# Changes to an antibody Fv against a putative bacterial pterin-4-alpha-carbinolamine dehydratase

Target: MEKLSVTEIETKLKTLDSWEYIDGAIETSLEFGNFKEAFATMTRIAFECELQGHHPDWSNVYKSLNIRLNTHDAGGVTEKDFKLAKAIENIVFGE

Starting Fv, numbered sequentially along each chain: VH: QVQLVQSGAEVKKPGASVKVSCKASGYTFGIYYINWMRQAPGQGLEWMGWINFYFGTTTYADKFQGRVTFTLDTSISTAYMELSRLRSDDTAVYYCARLELGTYRFSYWGQGTLVTVSS VL: DVVMTQSPLSLPVTLGQPASISCRSSQSLVNSFGQTLLHWYLQKPGQSPQLLIYLVSRRASGVPDRFSGSGSGTDFTLKISRVEAEDVGVYYCMQYLDMRGTFGQGTKLEIK

A model of the two together, with the target as the first chain:
């Protein structure tokens, strides 16, 4: 598992819609129309996390969801984080 | 490519209802919000509300609460806007647009549907 | 509700000259994540609106770099460094705080 350089991270972020590199992780912040939509979306993401064997550091307050991805064993952001981020975008944006 | 295609122009009498469709087509679908806007002739854009295309939940602008209903038919990837008790000042072009979560912008707009309310 | 106020409402401009449009909100447009939810749209004659600038200053795909956005808090500006004939239309600022949208009144840009 190889930690990506900052340059590699910034290049890969251009392929994602709403993610930023912050404090050693890639991060997105989503506000839904209500709590039910936020929670159901988290559930769909959770199934994908189980499929990939990779899990976010995330928080939900009411209809707001913050998602942070890094790879603890690598001490930073890896290809695993971008693979999961893309899957999350497909779930949320449908692309 | 995501595309929003709306139903054709309508002419209605005062007191009637109108139902405008917005068909989403493209390669994939996600959890997104179809927003509705309108624009009276020579006037600015006015936000009417949204429907969540996946869950079917809705929010309406206060001005339209009680007269507008958003629905969807997921089997044909289509959202609907129905406006009841039409008045002449409801004459406008009605647009649907897809909200992009994360940044909350409209990158995809329908072509617009002219609704004319006249006696 | 959030009120968006644009000025000027009519903007005649000579080709090749700069243009500037002001937009003011009745309250801060910063959400709980620190994003400022202010966007700019252009509606060319006979067309649907199209996105120009999002999140204050980010250009949408395909938008020329002569368009720029700036501002913070409640005061925002769209600038065109050199107006071209294809820039004719009505410019709208829009906020989307708390999943509810409001447009400014629009600024009609015309070549003079």

All structures and binding effects described here were computed, not measured.

## VH Y104I/F106K

With VH Y104I/F106K, the binder was predicted to far outperform the starting Fv, and it became the parent. VH Y104 had lain against target E31 and hydrogen-bonded to its backbone, whereas the isoleucine sat on target S18 and F93. VH F106, also in CDR-H3, had lacked a steady partner, but the lysine formed a salt bridge with target D17. Both new pairings made chemical sense, though neither change was tested alone.

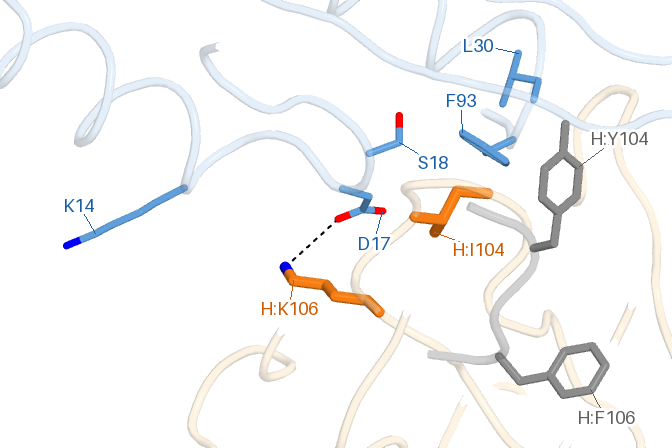
VH Y104I/F106K near target K14, D17, S18, L30 and F93, with the old binder overlaid on the new pose, old side chains gray, new ones orange and target residues blue. These views use one predicted model apiece and draw its polar contacts as dashes; the text counts only contacts that most of the models share.

## VH Y33M/VL R58E

By the model's reckoning, VH Y33M/VL R58E bound far more weakly than the parent. VH Y33 had covered target F32 and G33 and hydrogen-bonded to E37, while VL R58 had paired with target E20. The variant could not be placed reliably, so the missing hydroxyl and the reversed charge are only plausible causes.

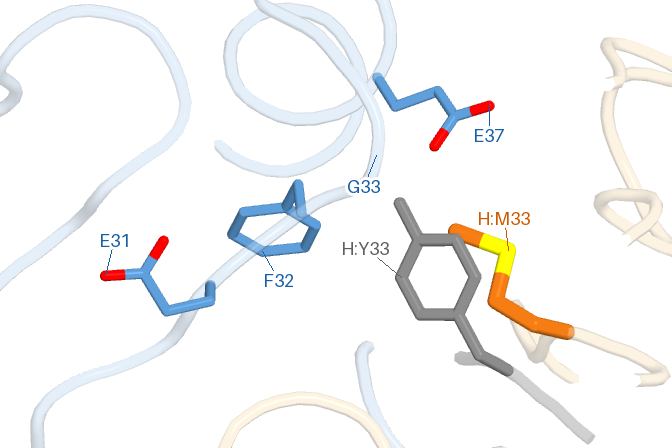
VH Y33M with target E31, F32, G33 and E37.

## VL F33T

With VL F33T, the Fv likely ranked below the parent in predicted binding. This CDR-L1 ring had spread across target strand residues S59, V61, S64, L65 and N66. Threonine only grazed target E31, V61 and S64, and was probably too small to cover that surface.

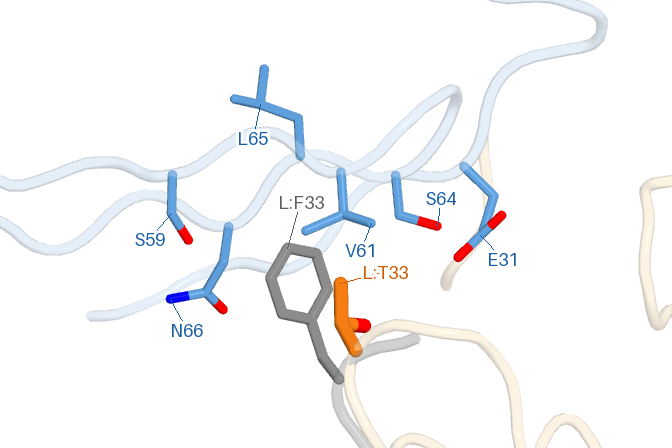
VL F33T with target E31, S59, V61 and S64 to N66.

## VH T57N

According to the prediction, VH T57N made the binder worse at holding the target. Both side chains hydrogen-bonded from CDR-H2 to target E37, but only threonine also packed against it, suggesting that its branched shape mattered.

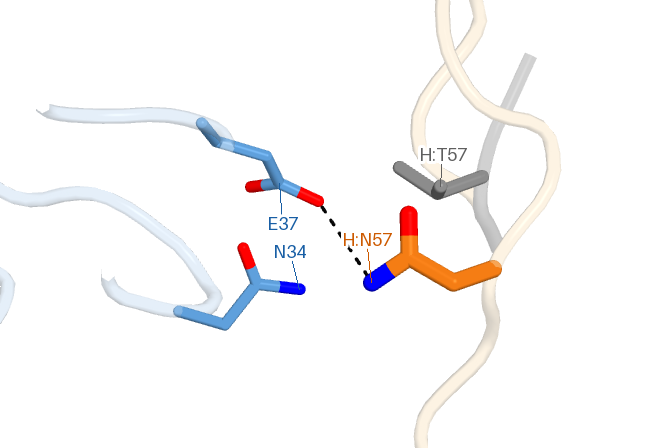
VH T57N with target N34 and E37.

## VH F29N/F55K

Once VH F29N/F55K was made, the modelled interaction was severely undermined, and no trustworthy pose emerged. VH F29 had only brushed target F93 and G94, while VH F55 had rested on the target helix at E37 and A40. Losing that packing, or the support VH F29 may have given CDR-H1, could have been responsible.

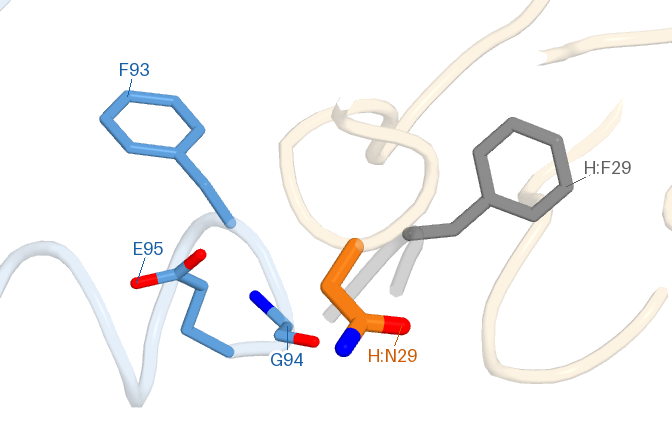
VH F29N with target F93, G94 and E95.

## VH R105V

Assessed computationally, VH R105V underperformed the parent. The arginine had hydrogen-bonded to the target backbone at L13 and L16, and its main chain to that of target D17. Valine, whose side chain cannot donate to carbonyls, kept no lasting contact.

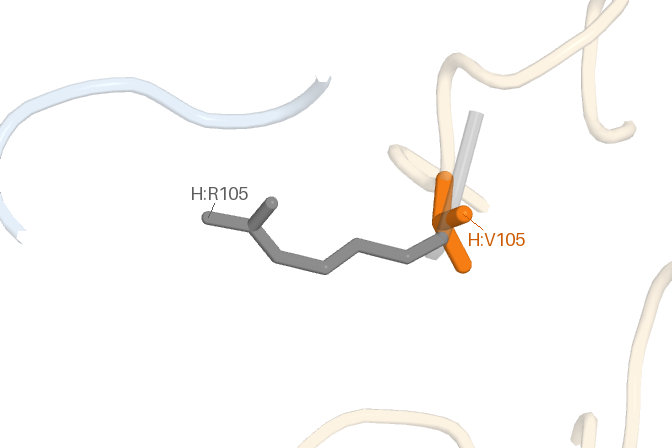
VH R105V, with the old binder overlaid on the new pose and no target residue near enough to draw.

## VL M99L

The model judged VL M99L a weaker binder than the parent. This CDR-L3 methionine had lain along target E31, F32 and G33, and leucine no longer touched G33. A flexible, unbranched chain probably followed that stretch better.

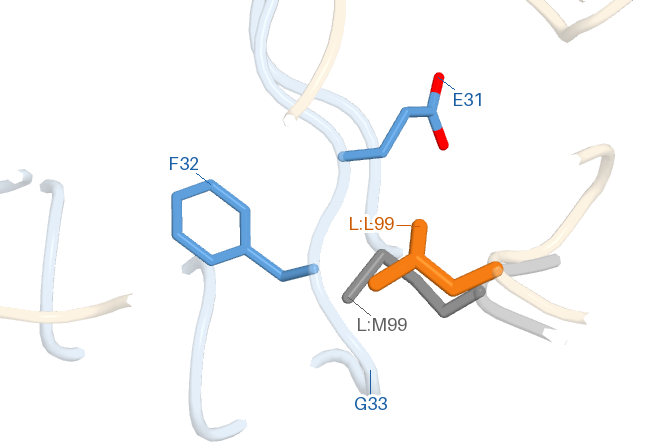
VL M99L with target E31, F32 and G33.

## VH Y108I

With VH Y108I, predicted binding fell below the parent's. The tyrosine had only skimmed target D17, and isoleucine made no steady contact. So small a difference did not explain the result.

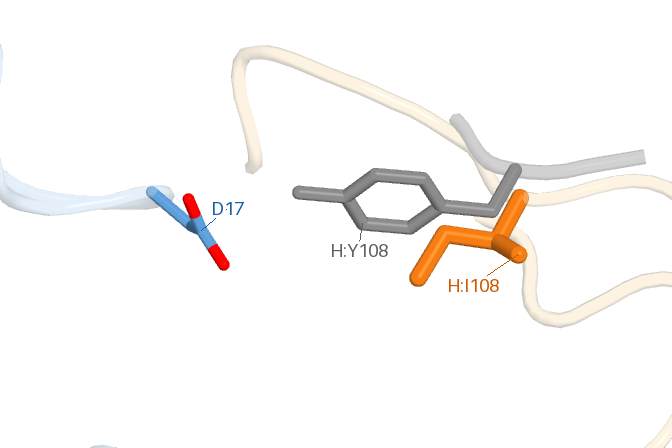
VH Y108I with target D17.

## VH E100N

According to the prediction, VH E100N improved the hold on the target, and it was carried forward. Neither side chain steadily touched the target, so the contacts gave no explanation. The glutamate had been close to target D17 in the starting Fv, however, and removing its charge may have eased longer-range repulsion.

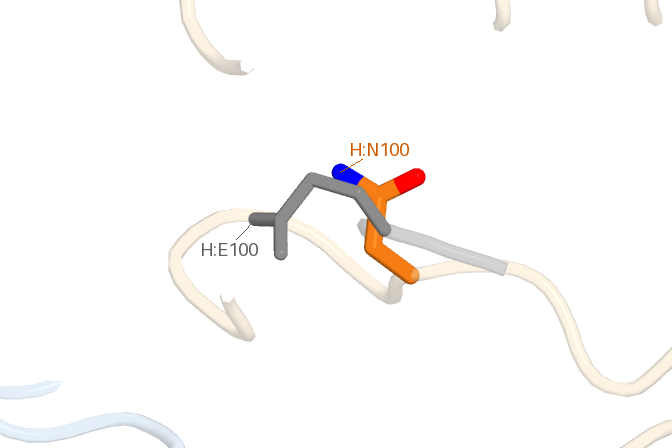
VH E100N, with no target residue near enough to draw.

## VH Y108S

Once VH Y108S was made, the computed interaction was weaker than in the new parent. Light contacts with target D17 and E95 disappeared, VH R98 left target F93, and VH T103 lost hydrogen bonds to target S18 and T28. Since isoleucine had also fared worse, the tyrosine may have helped shape CDR-H3.

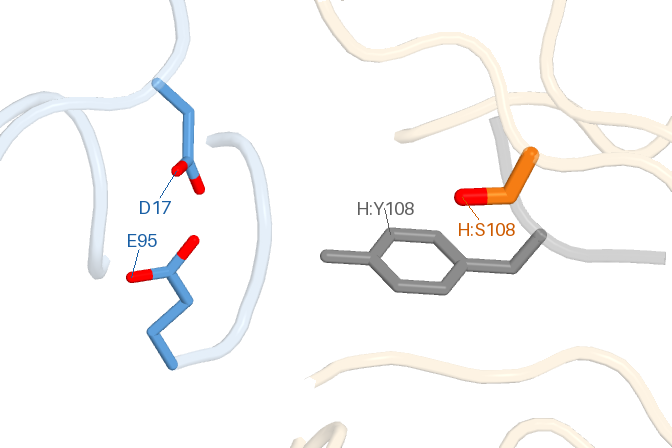
VH Y108S with target D17 and E95.

## VH T103Q

In the modelled assessment, VH T103Q performed like the parent and was not kept. Threonine had hydrogen-bonded to target T28 and the backbone of S18 and S29. Glutamine bonded to the target backbone at S18, E27 and S29 and leaned on E20 and T28, apparently an even trade between polar networks.

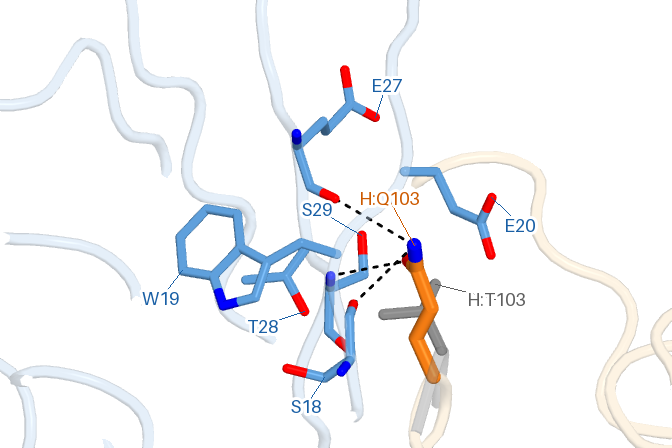
VH T103Q with target S18 to E20 and E27 to S29.

## VH S107T

By the model's reckoning, VH S107T was a stronger binder, and it became the parent. Neither residue held the target directly, but VH R98 gained a salt bridge and VH Y108 a hydrogen bond with target D17, and VH I31 settled against target V92. Hydrogen bonds to target G94 and K63 were lost. The added methyl may have adjusted CDR-H3 so that its neighbours met the aspartate better.

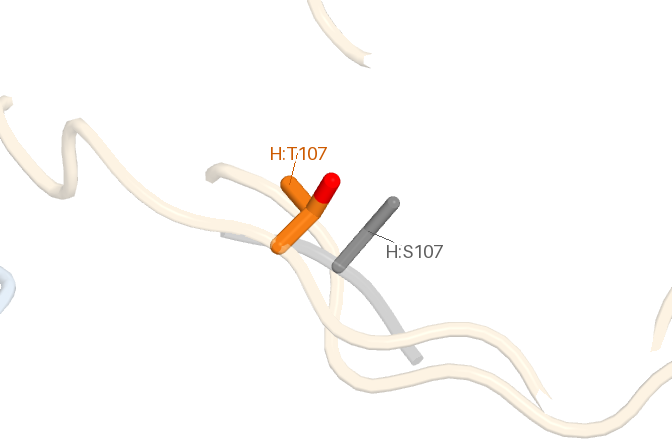
VH S107T, with no target residue near enough to draw.

## VL Y54H

With VL Y54H, the Fv was expected to rank below the parent as a binder. This framework tyrosine had pressed against target E20 and hydrogen-bonded to it. Histidine did neither, presumably for lack of reach, and the salt bridge from VH R98 to target D17 also went.

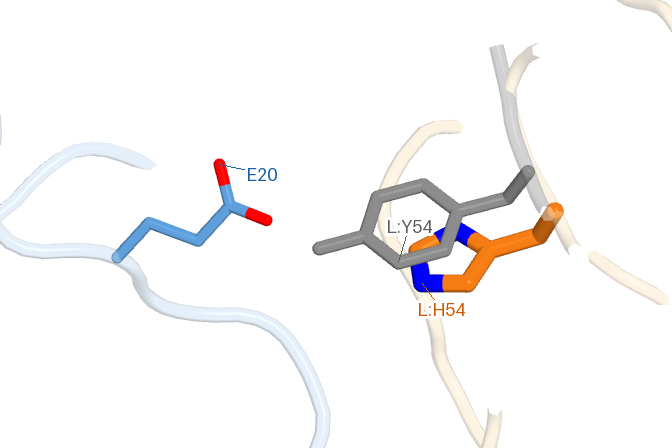
VL Y54H with target E20.

## VL N31D

The prediction was that VL N31D loosened the hold on the target. Asparagine had hydrogen-bonded to target E31, whereas aspartate put a negative charge beside it. With size nearly unchanged, repulsion was the likeliest cause.

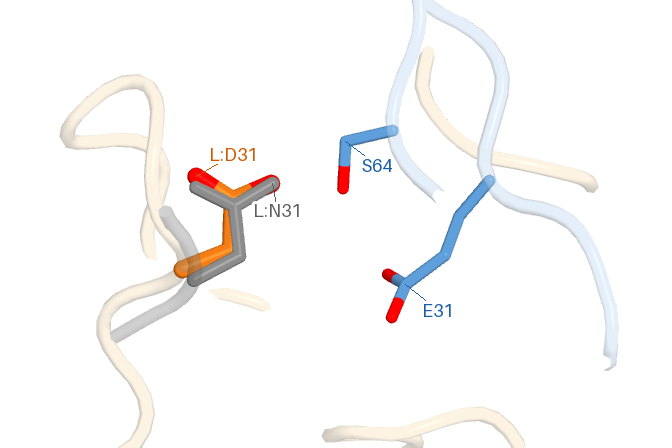
VL N31D with target E31 and S64.

## VL F33L

Once VL F33L was made, the modelled interaction was undermined. Leucine still covered target V61 and S64 to N66, but missed S59 and N60. Together with the threonine variant, this suggested that the patch needed the breadth of a ring as well as hydrophobicity.

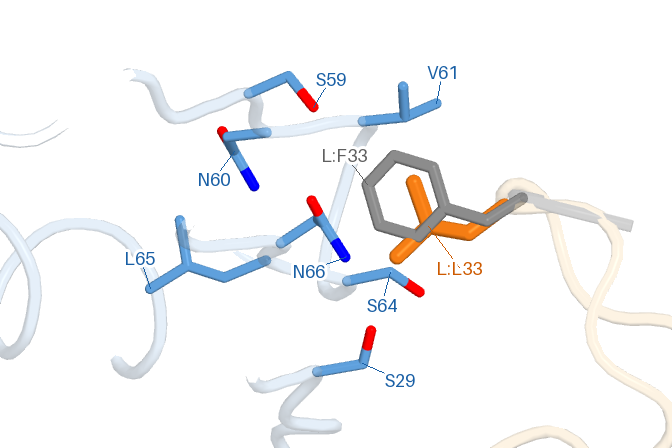
VL F33L with target S29, S59 to V61 and S64 to N66.

## VL M99G

On assessment, VL M99G was predicted to underperform the parent by a wide margin. Methionine's packing along target E31, F32 and G33 shrank to a glancing contact with F32. The penalty exceeded that for leucine, consistent with losing the whole side chain, although glycine may also have loosened CDR-L3.

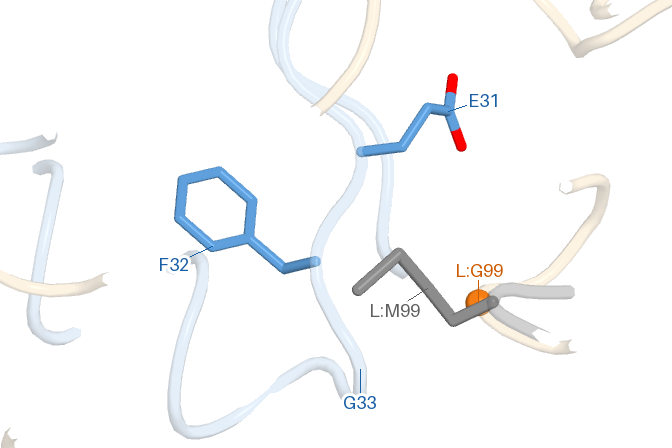
VL M99G with target E31, F32 and G33.

## VH W50H

The model rated VH W50H about as good a binder as the parent, which was retained. The CDR-H2 tryptophan had rested on target G33, and histidine found no steady partner, so that contact seemed dispensable.

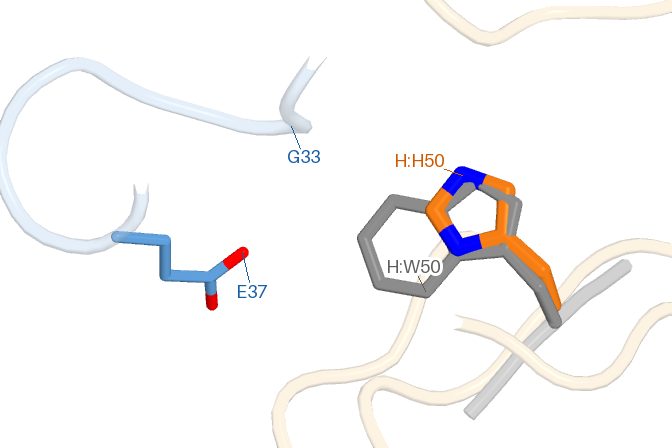
VH W50H with target G33 and E37.

## VH I104Q

With VH I104Q, the Fv likely ranked alongside the parent in predicted binding, and the change was not kept. Isoleucine had touched target S18, L30 and F93, while glutamine retained only F93. The position evidently did not require a hydrophobic side chain.

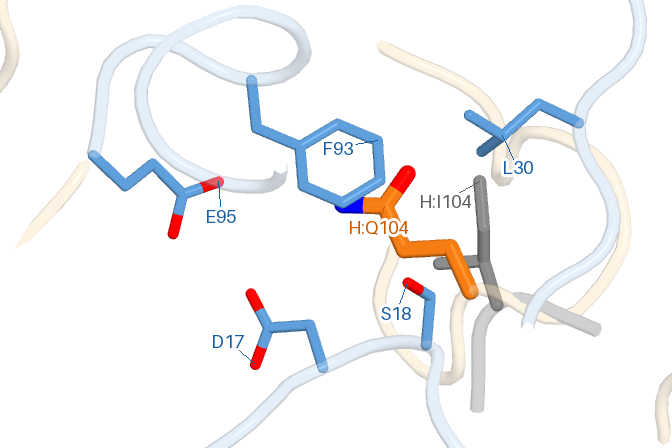
VH I104Q with target D17, S18, L30, F93 and E95.

## VH E100N/Y104I/F106K/S107T

The best design overall carried VH E100N/Y104I/F106K/S107T, with VL unchanged. It was predicted to bind far better than the starting Fv, and its interface was modelled with moderate confidence.

Final Fv: VH: QVQLVQSGAEVKKPGASVKVSCKASGYTFGIYYINWMRQAPGQGLEWMGWINFYFGTTTYADKFQGRVTFTLDTSISTAYMELSRLRSDDTAVYYCARLNLGTIRKTYWGQGTLVTVSS VL: DVVMTQSPLSLPVTLGQPASISCRSSQSLVNSFGQTLLHWYLQKPGQSPQLLIYLVSRRASGVPDRFSGSGSGTDFTLKISRVEAEDVGVYYCMQYLDMRGTFGQGTKLEIK

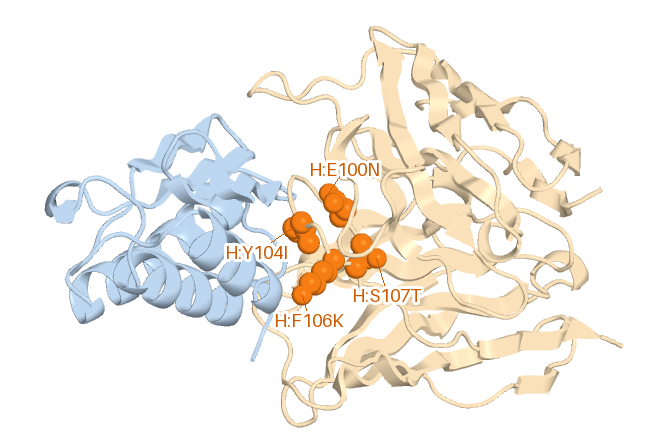
The final complex, with the target pale blue, the binder pale orange and side chains that differ from the start as orange spheres.

## What this target wants from a binder

The predictions favored meeting the target's acidic residues with positive charges and hydrogen-bond donors. VH R98, K106 and Y108 surrounded target D17, VL Y54 and R58 held target E20, VL N31 met target E31, and VH Y33 and T57 met target E37. The target's backbone offered further partners, suiting the long donor VH R105 and either threonine or glutamine at VH 103.

For packing, they favored an aromatic ring at VL 33 over the target's strands and methionine at VL 99 along target E31 to G33. VH I31 and Y32 against target V92, and VH F55 against target A40, also formed part of the interface but were never changed alone. VH 50 tolerated histidine and VH 104 glutamine, while VH N100 and T107 helped without steady contact.

The models argued against placing acidic side chains near the target's carboxylates, shortening the donors that reached them, or trimming the side chains that covered its broader surfaces.